Researcher: A lone histidine stands among the acidic side chains, tyrosines and leucines of this site on a CoA-binding domain-containing protein from Erysipelotrichales.

The target's sequence is: MNPKDILNKYYHFAVIGVSPNKEKFGYKIYQRLKERGYDTYGVSPLYDKVDNNLLYSSLEEIENPIDVVVFVTKKEHAYDYVDEMTGLGIHYAWMQPHTYDNELLEYMKSVGITPILACILVETS

The starting design, a 64-residue minibinder, is: MSPEERAEYRKFREELRELGFPAAMARYIFEGIISPEEYRERALRKRLRSREGMSEEEIDAYLN

The two are predicted to dock like this:
Amino acid sequence: MNPKDILNKYYHFAVIGVSPNKEKFGYKIYQRLKERGYDTYGVSPLYDKVDNNLLYSSLEEIENPIDVVVFVTKKEHAYDYVDEMTGLGIHYAWMQPHTYDNELLEYMKSVGITPILACILVETS
Amino acid sequence: MSPEERAEYRKFREELRELGFPAAMARYIFEGIISPEEYRERALRKRLRSREGMSEEEIDAYLN
Repeated sequence: MNPKDILNKYYHFAVIGVSPNKEKFGYKIYQRLKERGYDTYGVSPLYDKVDNNLLYSSLEEIENPIDVVVFVTKKEHAYDYVDEMTGLGIHYAWMQPHTYDNELLEYMKSVGITPILACILVETS
Repeated sequence: MSPEERAEYRKFREELRELGFPAAMARYIFEGIISPEEYRERALRKRLRSREGMSEEEIDAYLN
């Protein structure tokens, strides 16, 4: 399924690596998904809110259904979120540029998660 | 990470899970990016905001 198909089919998104710094991609991607009408939940270990929206510390804290997890974090921090995804039955990982290597992608596939290698800002421009 | 660092991290993550920390927080605490105490305070503040409807000012007064 290509990136556009994912964006047309699914509506509930979690974004890993959200930042209140408006110059960071974590901020831009979070806001872009909200602007385009997606049901968007932000996840950050460091920050409690962005533009008065509460942020979650983990995927497990989000009580609402999630279809797609967007990774805007370095690859070393992705593995624990991938493990959360398997426990929650979330099967799609949207990998922003520079967030992955082959080892991480193979791990995702081995646990039943489909990586989508694309940029939210490009695909929603 | 070396094999020794991986084993140390796994043991650390298991200990944190027993104390009620989400799996996703373990790496950040292990790397020193956030302390366990900082996470617990943030979690408590989040509960006070969401379940008790408290403002930041009310939470500050309550915890101080």

How does it sit on the target?

Modeller: It cannot be placed reliably, so the initial baseline has no contacts to trust. Every structure and every shift in binding discussed here comes from computation, with no measurement to confirm it.

Researcher: The first step is Y28H, in the binder's second helix. What happens?

Modeller: It is predicted to weaken binding. Histidine offers a smaller, more polar ring than tyrosine, but neither design settles into a dependable position, so contacts cannot explain the loss.

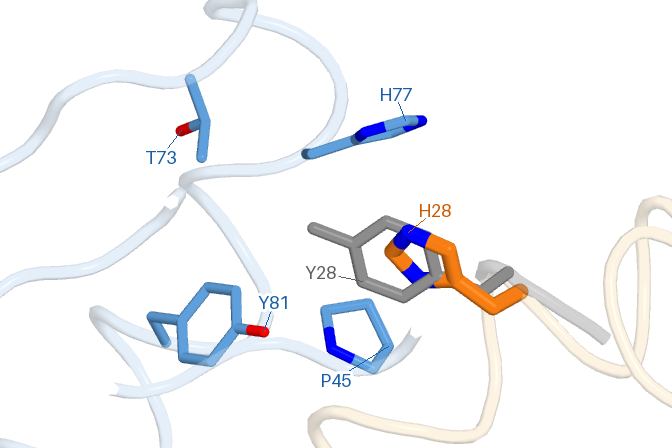
Y28H, with the old side chain in gray, the new one in orange, and target Pro45, Thr73, His77 and Tyr81 in blue. Dashes in these pictures mark polar contacts in a single prediction; the text goes by what most predictions agree on, which may be fewer bonds.

Researcher: What about F21I in a loop, E31F in the second helix and A61D in the fourth?

Modeller: That combination underperforms the baseline in silico. It removes an aromatic ring, replaces an acid with a ring and adds an acid elsewhere. The placement stays uncertain, and no single edit can be blamed.

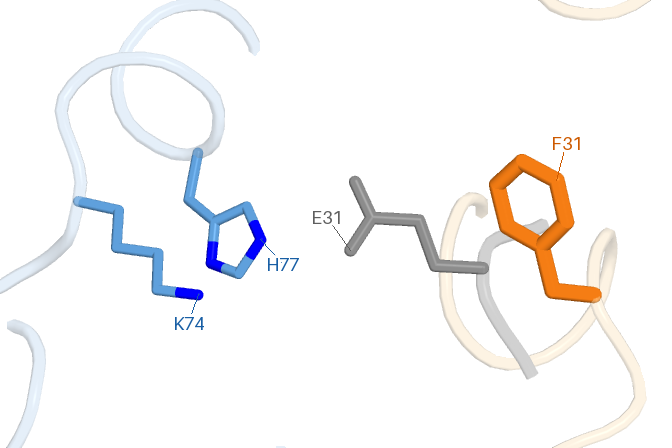
E31F, shown with target Lys74 and His77.

Researcher: And P22K in the loop before the second helix, with Y39F and R49Y in the third?

Modeller: This variant is predicted to bind worse. The binder gives up a rigid proline, while a hydroxyl and a positive charge each move to a new position. Without a credible complex, the cause remains open.

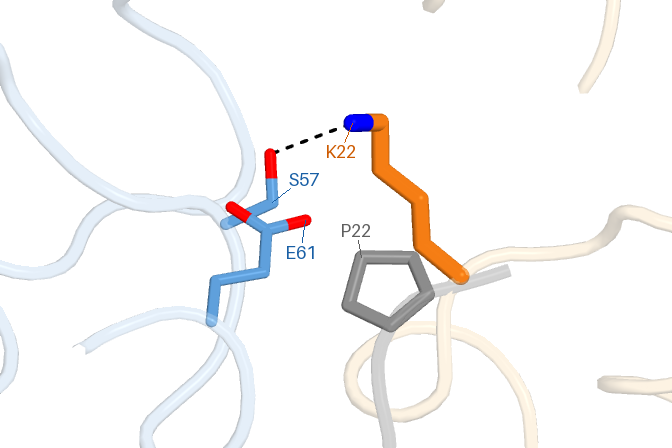
P22K beside target Ser57 and Glu61, with the old binder superimposed on the new pose.

Researcher: How do Y9R, Y28R and R42Q fare, in the first, second and third helices respectively?

Modeller: Together they are predicted to be deleterious. Extra positive charge might seem to suit an acidic site, but here it costs two aromatic rings and yields no well-defined interface. The individual effects cannot be separated.

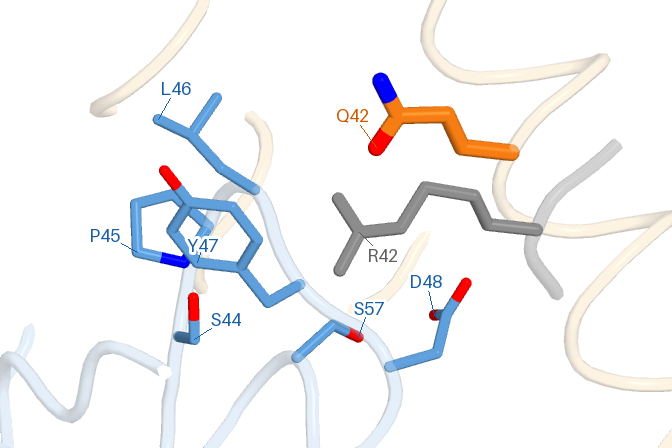
R42Q, with the target stretch from Ser44 to Asp48 and target Ser57.

Researcher: What does Y39S do alone, in the third helix?

Modeller: It is predicted to weaken binding. Serine keeps a hydroxyl but loses the ring and its reach. That bulk may matter to the fold or the interface, though there are no reliable contacts to say which.

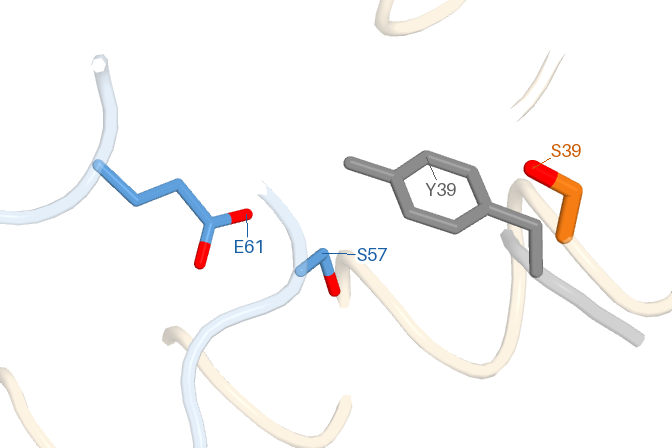
Y39S, shown with target Ser57 and Glu61.

Researcher: Back in the second helix, what comes of Y28I?

Modeller: The variant underperforms in silico. Isoleucine is hydrophobic, but branched where tyrosine is flat, and its side chain cannot form hydrogen bonds. The binder's position remains unresolved.

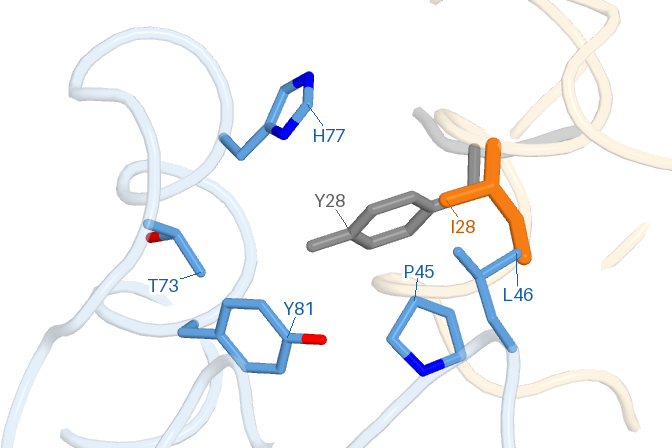
Y28I among target Pro45, Leu46, Thr73, His77 and Tyr81.

Researcher: And Y28M, at the same position?

Modeller: It too is predicted to bind worse, again without a trustworthy placement. Histidine, isoleucine and flexible methionine all fall short, which suggests a preference for tyrosine's large ring, its hydroxyl or both. The starting design is still the baseline.

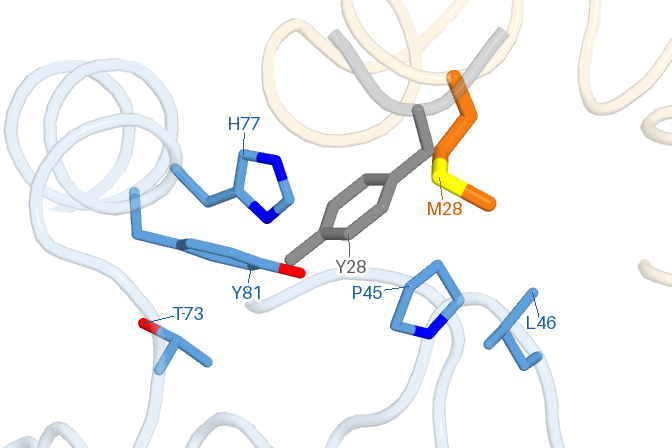
Y28M among target Pro45, Leu46, Thr73, His77 and Tyr81.

Researcher: What is the result of K46F, in the third helix?

Modeller: It is predicted to strengthen binding. With lysine the binder has no dependable position, whereas now its Phe46 rests against target Leu54 and Tyr56. These loop residues offer a hydrophobic surface, which plausibly suits an aromatic ring better than a charged amine. K46F is carried into the baseline.

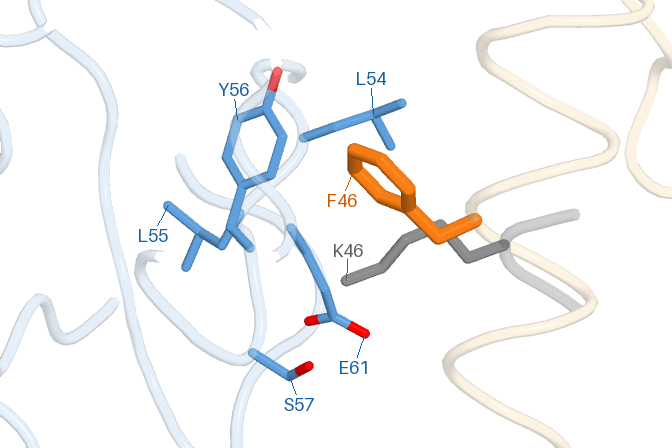
K46F, with target Leu54, Leu55, Tyr56, Ser57 and Glu61.

Researcher: From that baseline, how does A23K fare, at the start of the second helix?

Modeller: It is predicted to bind far better. The binder's alanine only grazes target Glu60, Asp80 and Glu84. Lysine forms a salt bridge with target Glu60, lies against Asp83 and Glu84, and hydrogen-bonds to Glu84 through its own backbone. A long, positive side chain probably helps by reaching into this acidic cluster. The baseline now holds K46F and A23K.

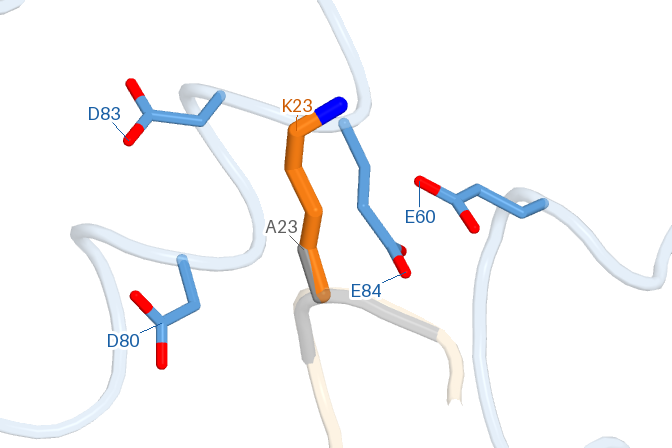
A23K, with target Glu60, Asp80, Asp83 and Glu84.

Researcher: What about E18R, a charge reversal in the first helix?

Modeller: It is predicted to be roughly neutral. Neither glutamate nor arginine keeps up any contact with the target from there, so positive charge seems to need a partner within reach. The edit is not kept.

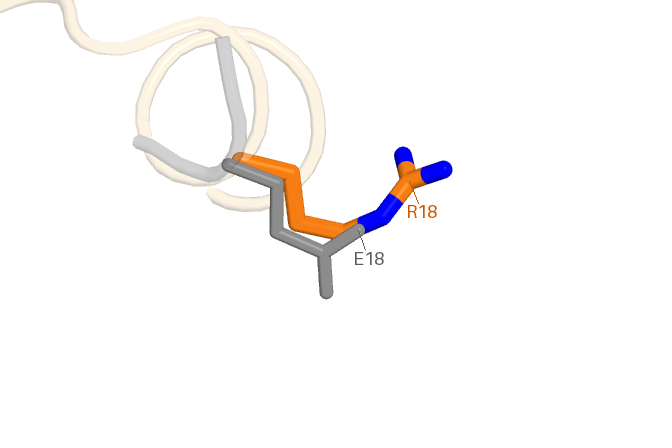
E18R, with no target residue near enough to be drawn.

Researcher: And S50L, in the third helix?

Modeller: That edit is predicted to weaken binding. Serine only brushes target Leu54, while leucine presses against it, and binder Met25 gains contact with target Pro45. However, binder Lys23 loses its backbone hydrogen bond to target Glu84, and binder Ala24 no longer leans on that glutamate. The larger side chain may shift the binder, trading away more than it gains. Serine stays in the baseline.

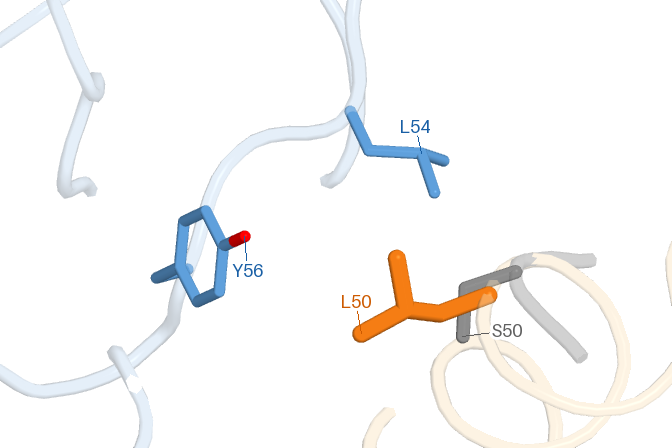
S50L, shown with target Leu54 and Tyr56.

Researcher: The next step combines R27K in the second helix with R42N and R49Y in the third. What happens?

Modeller: The variant is predicted to bind far worse, and it can no longer be placed reliably. In the baseline, binder Arg27 lies against target His77 and makes a backbone hydrogen bond to target Asp80. Binder Arg42 hydrogen-bonds to the target's backbone at Ser44, Pro45, Tyr47, Leu55 and Tyr56, and touches Ser57. Binder Arg49 forms a salt bridge with target Asp48 and rests on Leu54.

Asparagine is probably too short for that backbone network, and tyrosine cannot form a salt bridge, but this step isolates none of the edits.

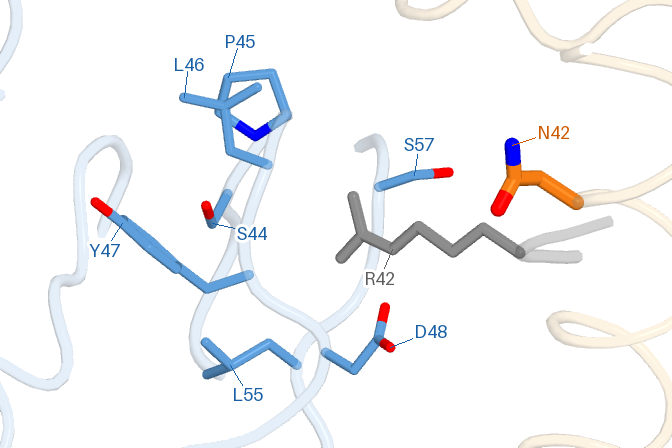
R42N with target Ser44 to Asp48, Leu55 and Ser57, the variant superimposed on the earlier design's pose.

Researcher: What does R27H do by itself?

Modeller: It is predicted to be strongly deleterious. The arginine's contacts with target His77 and Asp80 give way to an uncertain placement. Histidine is shorter and mostly uncharged, so reach, positive charge or both appear to matter beside this acidic target helix. The baseline keeps Arg27.

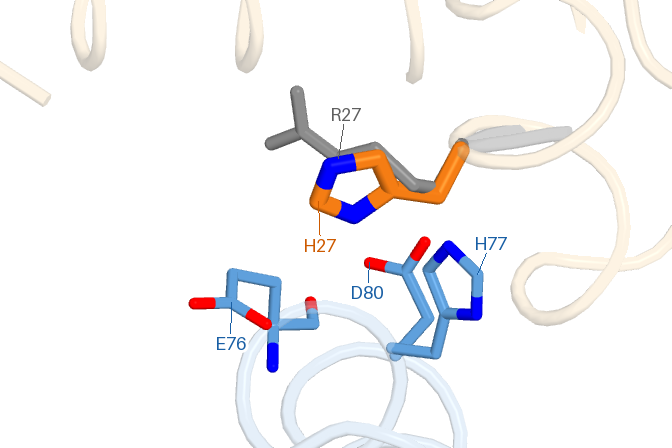
R27H, with target Glu76, His77 and Asp80.

Researcher: How about F46V, in the third helix?

Modeller: It underperforms in silico by a wide margin. Valine still meets target Leu54 and Tyr56, but binder Arg49 loses its salt bridge to target Asp48. Since phenylalanine does better than both lysine and valine, the position seems to need size as well as hydrophobicity. The ring may cover the patch more fully and hold its neighbours in register, and it stays in the baseline.

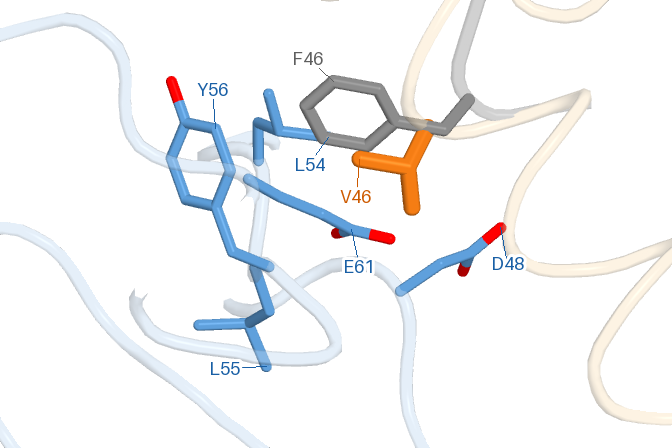
F46V, with target Asp48, Leu54, Leu55, Tyr56 and Glu61.

Researcher: What comes of R27Q and Y28F in the second helix, together with Y39F in the third?

Modeller: They are predicted to weaken binding greatly, leaving no well-defined complex. In the baseline, binder Tyr28 nestles against target Pro45, His77 and Tyr81, with a hydrogen bond to Tyr81. Binder Tyr39 lies on target Ser57 and Glu61, with a hydrogen bond to Glu61. Phenylalanine lacks the hydroxyl for such bonds, but the binder also loses Arg27, whose replacement alone can be costly. The hydroxyls' share is therefore unknown.

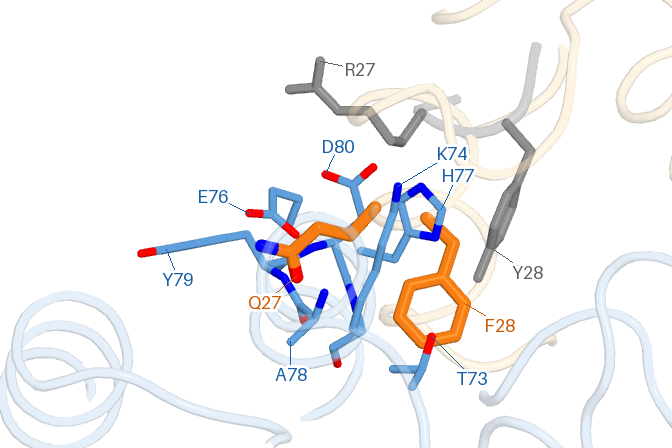
Y28F and R27Q with target residues including His77, Asp80 and Tyr81, the variant superimposed on the earlier design's pose.

Researcher: And Y28I, this time on the baseline carrying K46F and A23K?

Modeller: It is predicted to bind far worse. The tyrosine's fit against target Pro45, His77 and Tyr81 is replaced by no dependable arrangement at all. The direction matches the earlier single edits here, and suggests that a branched aliphatic group cannot stand in for a flat ring that also hydrogen-bonds. The baseline is unchanged.

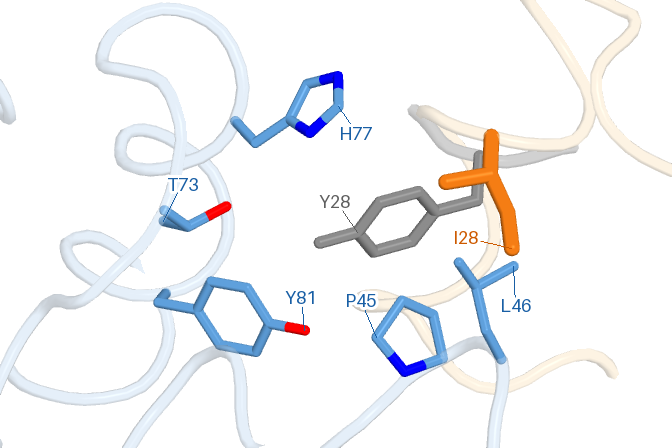
Y28I, shown with target Pro45, Leu46, Thr73, His77 and Tyr81.

Researcher: How do A24S, S50T and E56D fare, in the second, third and fourth helices respectively?

Modeller: As a group they are predicted to be beneficial. Binder Ala24 rests against target Ser58, Tyr81 and Glu84. Serine keeps only the Tyr81 packing, but retains the backbone hydrogen bond to Glu84 and adds one from its side chain. Binder Thr50, like the serine before it, only skims target Leu54. Binder Asp56 forms a salt bridge with target Lys49, which the glutamate scarcely meets.

In exchange, binder Lys23 loses its salt bridge to target Glu60, and binder Arg27 its backbone hydrogen bond to target Asp80. The new polar contacts may outweigh those losses, though no edit can take the credit alone. All three are kept.

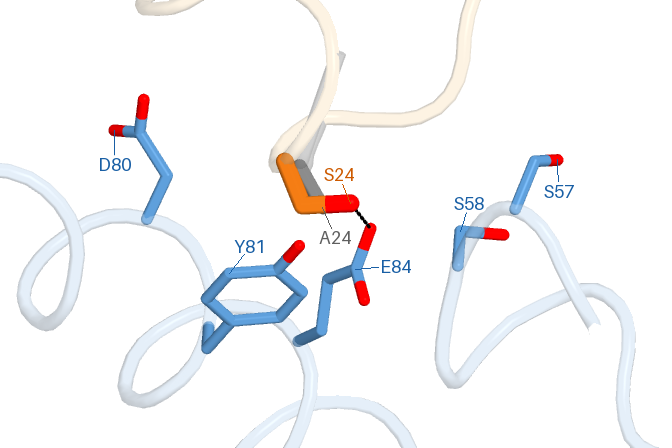
A24S, with target Ser57, Ser58, Asp80, Tyr81 and Glu84.

Researcher: Which design is best overall?

Modeller: The one carrying A23K, A24S, K46F, S50T and E56D. It is predicted to bind far better than the start, with a confidently modelled interface.

Its sequence is: MSPEERAEYRKFREELRELGFPKSMARYIFEGIISPEEYRERALRFRLRTREGMSDEEIDAYLN

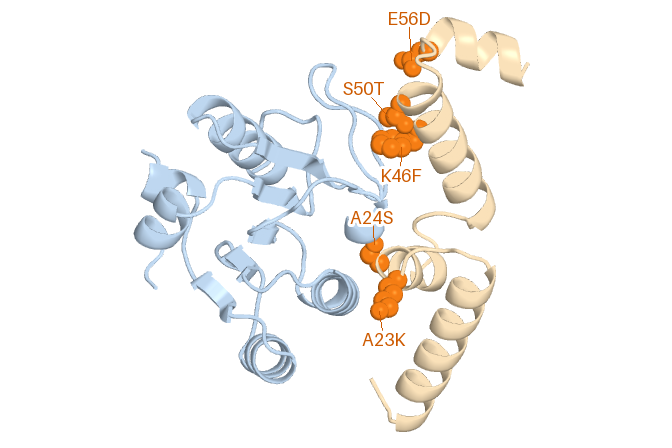
The whole final complex, with the target in pale blue, the binder in pale orange and the side chains that differ from the start as orange spheres.

Researcher: What does this target want from a binder?

Modeller: The predictions favor an interface carried mainly by the binder's second and third helices. Facing the target's acidic helix, they favor long, positive side chains: lysine at 23 and arginine at 27. Binder Arg13 and Arg17 fit that pattern, the first pairing with target Asp80 and Asp83 and the second with target Glu60, though no step tests them. Binder position 28 does best with tyrosine, set against target Pro45, His77 and Tyr81, and position 46 with a large hydrophobic ring over target Leu54 and Tyr56.

With less certainty, the predictions favor binder Arg42 against the target's loop backbone, binder Arg49 by target Asp48 and binder Tyr39 by target Glu61. Grouped edits also support a small hydrogen-bond donor at 24 for target Glu84 and an aspartate at 56 for target Lys49.

They argue against replacing binder Arg27 or Tyr28, putting a small or charged residue at 46, or crowding position 50 with leucine. Positive charge that reaches no target residue, as at binder position 18, brings no predicted gain.